# Side Chains and Backbone at a DUF5655 Interface

The target is a DUF5655 domain-containing protein from Chloroflexota.

Target sequence: MADDLNRAIERFFDDRPEARAIFDLVRKEIATLGAADLQVTKSQIAFRHGRGFAWAWTPDRYLHGETPPLVLSISLNRADTSPRWKEVVEVPGNHWMHHLELWNASEVDDDVLRWLREAWDRAG

Starting binder, the first template: MLEKLKKLIEKSKNPKKKEFYEKAYYVYDKYGNAPPDDPELRKGLLSLYFLVAEIAGEPKDDSYIGLVSLSDMSLPFLVDIVDDLQ

This is the structural model for those sequences.
């Protein structure tokens, strides 16, 4: 079980060491919140607290041009106005998907932790 | 991509996923090389986005996973999301 998850994460970040380093830091911040499960799919890694609350994905898999190593998408039940969001998209069910470009590990900071905590609290 | 979509259409048993793959086939075939701000491409991607939301179920359903913003949306990403959904 843990070995299967670790292998899935390794495959997801194959040849993407920068994305992996940023992801590991996001995972560390999420671990401070409490219980959270990871679900690795072809397109993304979902963080779940009962429901999914955040998703990590590598945009160079899908988009052309200069892309960050990692995007973190966070579901909140409000439209946050931080200028850090690449985009905030209202989706059905009175919630908003917030897409955060993460270009380096130092951007995984206290703001990200606060957003992740809000999302985690709402999901569980 | 077109060949992948043909296979997905043929094997799909979920009518909404089949509808998504058929529309994705049309959008890719017609607009796959269009610039990102092409109005017809954007219209197609928006329609596909709403189908993804519908297939994922009500917003209370955690299969409503990290949909890409409209500005960063790409057709292969949406296809992978739908393929990952049950």
């Amino acid at each position: 079980m843990a070995d299967d998850l670790n292998r899935a994460i390794e495959r997801f970040f194959d040849d993407r060491p920068e994305a992996r380093a940023i992801f590991d830091l996001v995972r560390k911040e999420i671990a401070t919140l409490g219980a959270a499960d990871l679900q690795v799919t072809k397109s993304q890694i979902a963080f779940r607290h009962g429901r999914g609350f955040a998703w990590a994905w590598t945009p160079d898999r899908y988009l052309h041009g200069e892309t960050p190593p990692l995007v973190l998408s966070i579901s909140l039940n409000r439209a946050d106005t931080s200028p850090r969001w690449k985009e905030v998209v209202e989706v059905p069910g009175n919630h908003w998907m917030h897409h955060l470009e993460l270009w380096n590990a130092s951007e995984v900071d206290d703001d990200v932790l606060r957003w992740l905590r809000e999302a985690w609290d709402r999901a569980g | 991509m077109l060949e992948k979509l043909k296979k997905l259409i043929e094997k799909s048993k979920n009518p909404k996923k089949k509808e998504f793959y058929e529309k994705a086939y049309y959008v890719y075939d017609k607009y796959g090389n269009a610039p990102p701000d092409d109005p017809e491409l954007r219209k197609g991607l928006l329609s596909l986005y709403f189908l993804v939301a519908e297939i994922a179920g009500e917003p209370k359903d955690d299969s409503y996973i990290g949909l890409v913003s409209l500005s960063d949306m790409s057709l292969p990403f949406l296809v992978d999301i739908v393929d990952d959904l049950q």

All structures and substitution effects here are computed predictions, not measurements.

## Round 1: Asp62→Ser and Asp84→Asn

The Asp62→Ser, Asp84→Asn variant is predicted to bind far worse. Asp62 lies against target Arg51, while Asp84 hydrogen-bonds to the target's Thr41–Ser43 loop. Both negative charges vanish from beside basic residues, a possible cause, but the variant cannot be placed reliably.

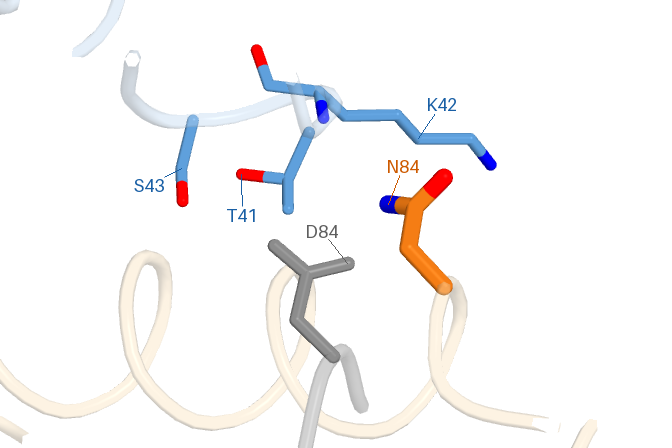
Asp84→Asn by target Thr41, Lys42 and Ser43, with the old side chain gray, the new orange and the target blue. In every panel, a dashed line is a polar contact in that particular model; some don't hold up in repeat predictions, and the text doesn't count them.

## Round 2: Tyr64→Arg

Once Tyr64→Arg is made, the binder is expected to grip about as tightly as the template. Tyrosine rests against target Val91 and His95. Arginine hydrogen-bonds to His95 but approaches the positive Arg51, so gain and cost may cancel. The template stays.

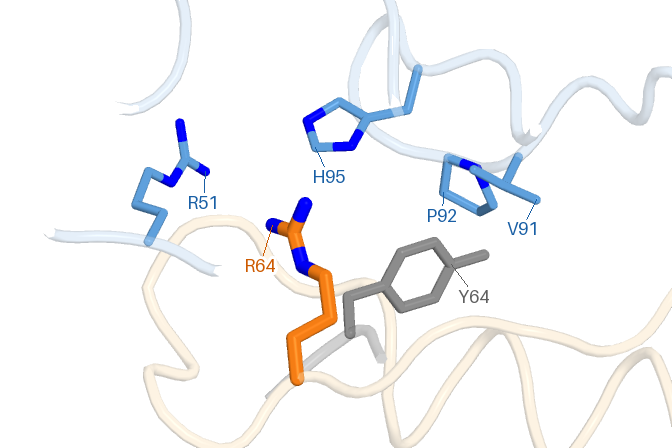
Tyr64→Arg near target Arg51, Val91 and His95.

## Round 3: Phe77→Leu

The modelled grip of the Phe77→Leu variant loosens. Phenylalanine nestles against target Ser43, Trp57 and Tyr62. No dependable arrangement emerges with leucine, which probably cannot replace a flat ring among these aromatics.

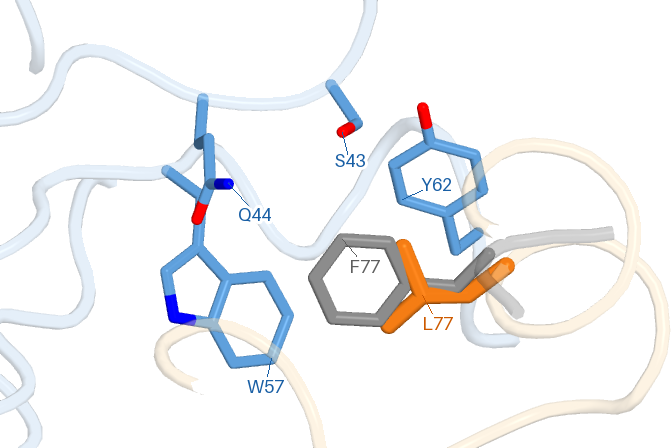
Phe77→Leu beside target Ser43, Trp57 and Tyr62.

## Round 4: Leu67→Gly and Leu70→Pro

Introducing Leu67→Gly and Leu70→Pro gives tighter predicted binding. The backbone at 67, previously hydrogen-bonded to target His99, now also reaches Gln44 and Trp57. Pro70 settles against target Val89, which leucine only grazes. Glycine may let the loop approach while proline stiffens it, though their contributions cannot be separated. This becomes the template.

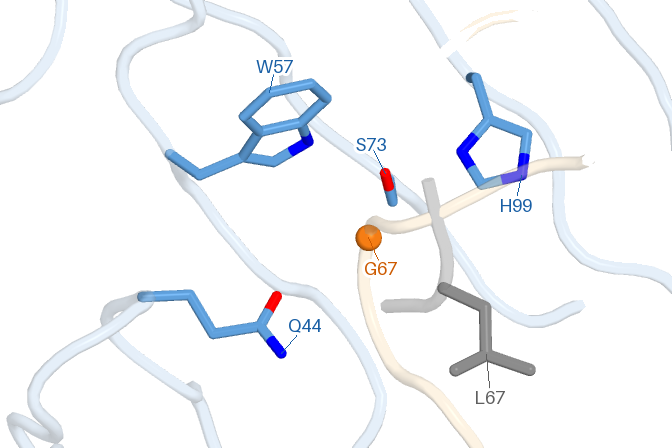
Leu67→Gly near target Gln44, Trp57 and His99, with the old binder overlaid on the new pose.

## Round 5: Asp62→Met and Gly67→Glu

Against the template, Asp62→Met with Gly67→Glu is computed to be worse. Methionine meets target Val91, abandoning aspartate's salt bridge to Arg48 and hydrogen bond to Gly52. Glu67 engages target Trp55 and keeps the backbone bond to Trp57, but loses those to Gln44 and His99. The new contacts apparently fail to compensate.

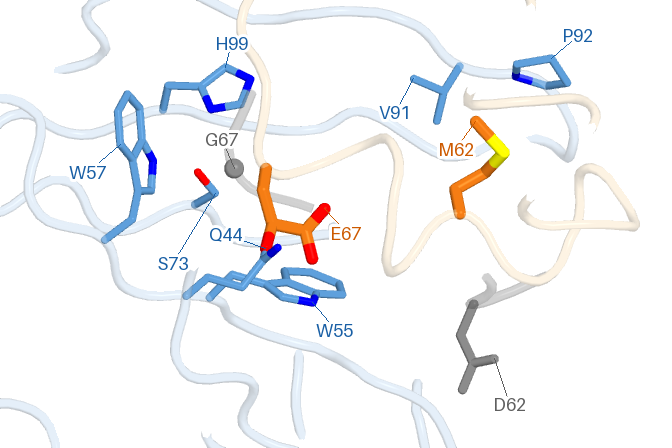
Gly67→Glu and Asp62→Met among target Gln44, Trp55, Trp57 and Val91.

## Round 6: Gly67→His and Phe77→Trp

With Gly67→His and Phe77→Trp, the interface is predicted to be far weaker. Both add bulk where the template already lies close to target Trp57. Crowding is plausible, but the variant's position is too uncertain to confirm it.

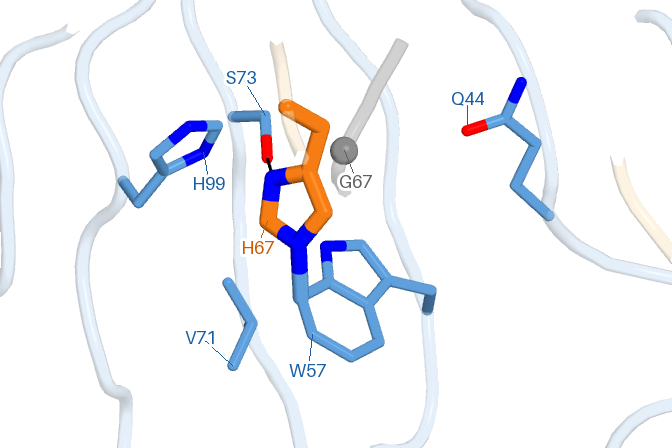
Gly67→His near target Gln44, Trp57 and His99.

## Round 7: Pro76→Ala and Phe77→Glu

After Pro76→Ala and Phe77→Glu, the binder is expected to hold more loosely than the template. Alanine preserves proline's contact with target Tyr62. Glutamate also touches Tyr62 but loses Ser43 and Trp57, suggesting again that this site prefers a ring.

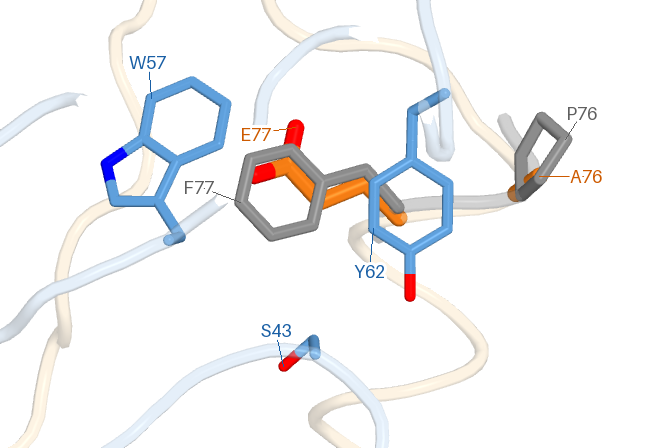
Phe77→Glu and Pro76→Ala by target Ser43, Trp57 and Tyr62.

## Round 8: Asp62→Asn and Tyr64→Ile

The predicted grip of the Asp62→Asn, Tyr64→Ile variant hardly changes. Asparagine gives up the bonds to target Arg48 and Gly52, and isoleucine loses tyrosine's contacts with Trp55 and His95. The binder's Asp61 takes over the Arg48 salt bridge, perhaps cushioning the loss. The template is retained.

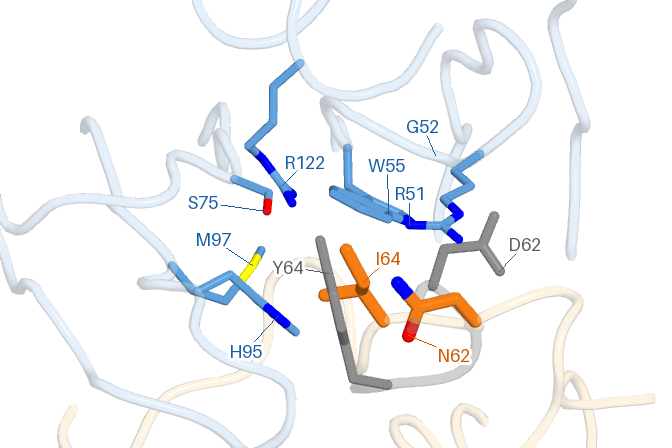
Asp62→Asn and Tyr64→Ile near target Gly52, Trp55 and His95.

## Round 9: Tyr64→Ala

Introducing Tyr64→Ala strengthens predicted binding. Alanine keeps the contact with target Trp55 and drops His95. The contacts alone do not explain the gain, though a small side chain may let the loop settle more easily. Ala64 enters the template.

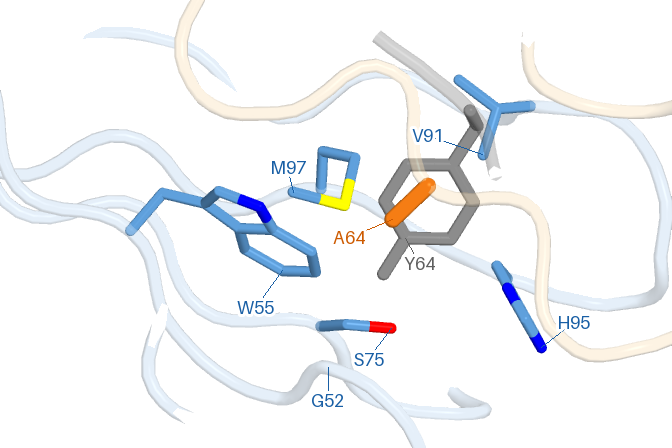
Tyr64→Ala beside target Trp55 and His95.

## Round 10: Ala53→Phe and Asp83→Ser

Compared with the template, Ala53→Phe with Asp83→Ser is computed to be far better. Phenylalanine covers target Val91 and Pro92, a nonpolar patch where alanine has no lasting contact, while serine surrenders the salt bridge to Lys42. The backbones of binder Asp62 and Ala64 gain hydrogen bonds to target Trp55 and Gln44, respectively. Burying the patch is a plausible benefit, but neither substitution is tested alone. Both are carried forward.

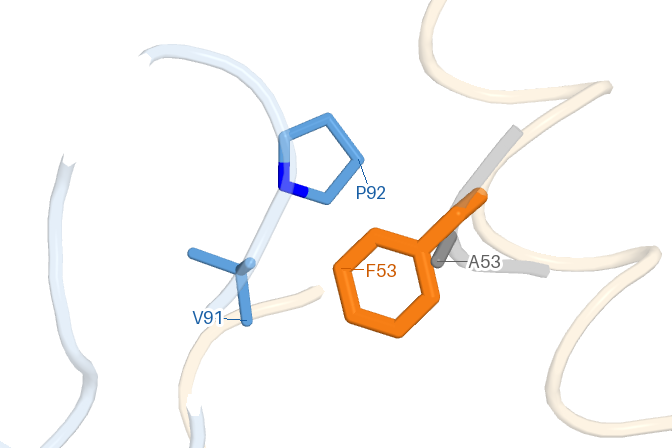
Ala53→Phe at target Val91 and Pro92.

## Round 11: Gly66→Tyr and Asp80→Ala

The Gly66→Tyr, Asp80→Ala variant is predicted to bind far worse. Glycine's backbone bonds to target Gln44 and Ser73 disappear, and tyrosine only brushes Gln44 and Met97. Ala80 stays against target Lys42 and Tyr62 but cannot make aspartate's salt bridge or hydrogen bond. Either loss could be responsible.

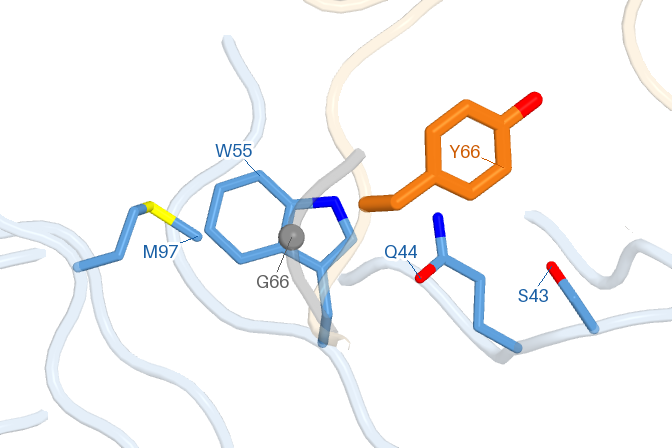
Gly66→Tyr near target Gln44 and Met97.

## Round 12: Phe50→Tyr and Ala64→Phe

Once Phe50→Tyr and Ala64→Phe are made, the binder is expected to grip much more loosely than the template. Neither residue at 50 engages the target consistently. Phe64 loses alanine's hold on target Gln44 and merely skims Trp55. Binder Asp62 and Gly66 also lose hydrogen bonds, suggesting a displaced loop.

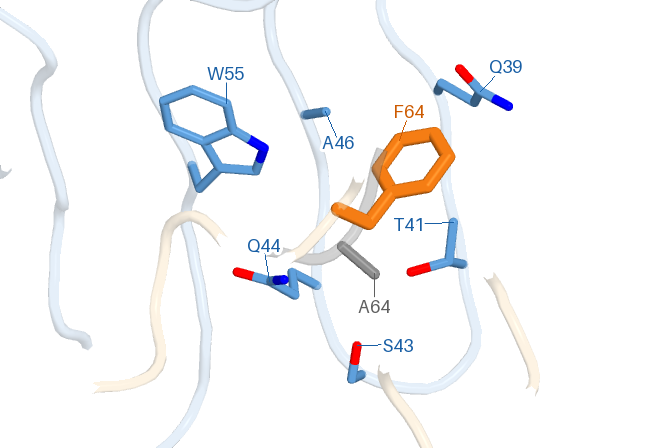
Ala64→Phe near target Gln44 and Trp55.

## Round 13: Ser12→Thr and Ile65→Ala

The modelled grip of the Ser12→Thr, Ile65→Ala variant loosens sharply. Position 12 makes no lasting target contact, and position 65 only grazes the target before and after, so direct contacts explain little. Binder Asp62 and Gly66 lose bonds to target Gly52 and Gln44, hinting that isoleucine supports the loop's shape.

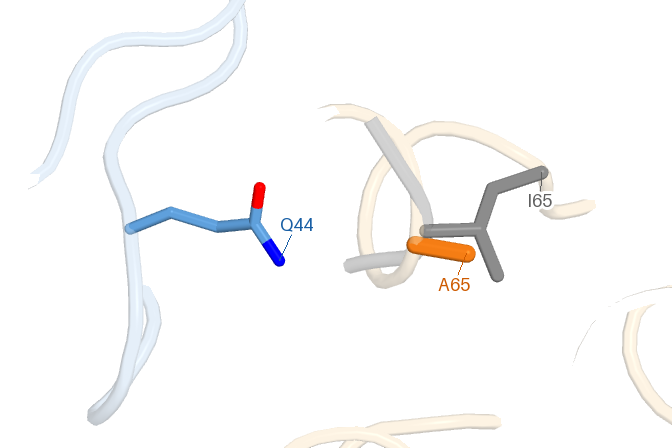
Ile65→Ala beside target Gln44.

## Round 14: Gly57→Asp and Asp72→Ser

Introducing Gly57→Asp and Asp72→Ser gives much looser predicted binding. Ser72 still touches target Trp57 but forfeits the contact with Leu63 and the salt bridge to Lys86. Relief from the nearby negative Glu101 apparently does not compensate. Binder position 57 stays off the interface, although replacing a helical glycine could disturb the fold.

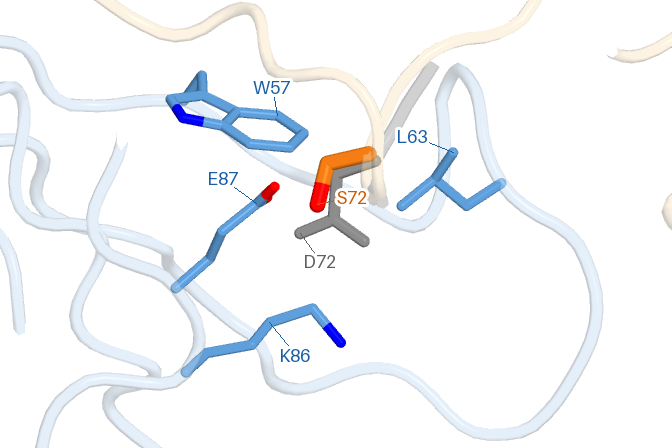
Asp72→Ser among target Trp57, Leu63 and Lys86.

## Round 15: Ser74→Ala and Phe77→Tyr

Relative to the template, Ser74→Ala with Phe77→Tyr is computed to be far worse. Alanine lacks the hydroxyl that bonds to the backbone of target Tyr62. Tyr77 keeps phenylalanine's contacts, so the lost bond is the more visible cause, but tyrosine's added hydroxyl may also carry a cost.

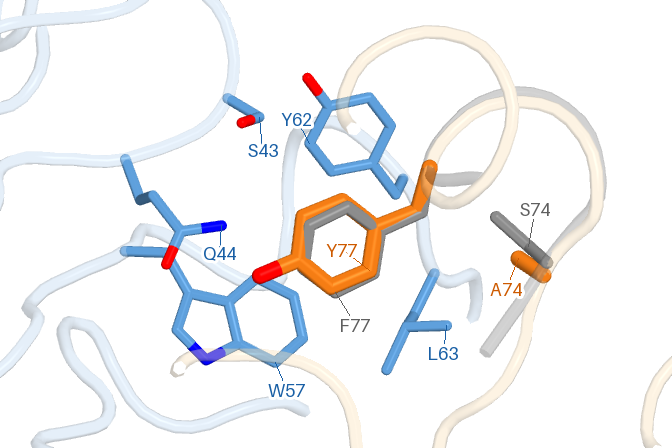
Phe77→Tyr and Ser74→Ala near target Ser43, Trp57 and Tyr62.

## Round 16: Ala64→Phe and Ile65→Ala

With Ala64→Phe and Ile65→Ala, the interface is predicted to be far weaker. Phe64 keeps the backbone bond to target Gln44 and spreads across Thr41, Ile45, Ala46 and Trp55, while position 65 remains peripheral. Binder Asp62, however, loses its bonds to target Gly52 and Trp55. Broader contact may come at the expense of loop geometry.

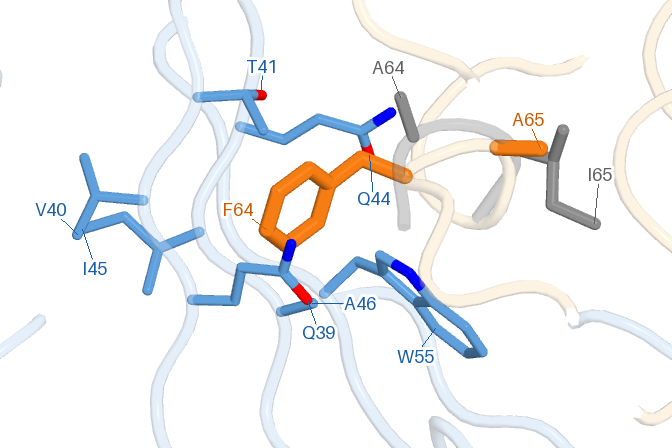
Ala64→Phe and Ile65→Ala by target Thr41, Gln44, Ala46 and Trp55.

## What the predictions favor

The best design is the template from round 10, carrying Ala53→Phe, Tyr64→Ala, Leu67→Gly, Leu70→Pro and Asp83→Ser. Its interface is modelled confidently and is predicted to bind far better than the starting one.

Final binder: MLEKLKKLIEKSKNPKKKEFYEKAYYVYDKYGNAPPDDPELRKGLLSLYFLVFEIAGEPKDDSAIGGVSPSDMSLPFLVDIVSDLQ

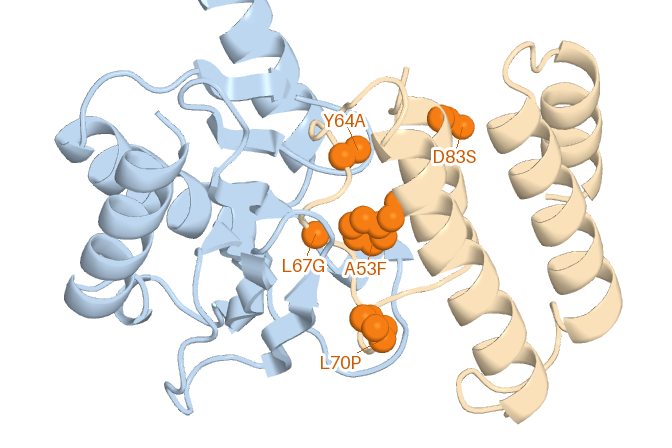
The final complex, with the target pale blue, the binder pale orange and the changed side chains as orange spheres.

The predictions favor a binder loop with small residues, Ala64, Gly66 and Gly67, whose backbone hydrogen-bonds to target Gln44, Trp57 and Ser73. Around it, they favor nonpolar rings: Phe53 over target Val91 and Pro92, Pro70 against Val89, and Phe77 against Trp57 and Tyr62.

Polar anchors complete the modelled interface. Binder Asp62, Asp72 and Asp80 pair with target Arg48, Lys86 and Lys42, respectively, although Asp61 may stand in for Asp62. Binder Asp84 bonds to the target's Thr41–Ser43 loop, Ser69 and Ser71 to its Glu87, and Ser74 to the backbone of its Tyr62. The salt bridge from binder position 83 appears dispensable.

The predictions argue against adding bulk at binder positions 64, 66 and 67, trimming Ile65, replacing Phe77, or stripping the polar groups from 72, 74, 80 and 84. Most of these cautions rest on paired substitutions, so the share of each position remains uncertain.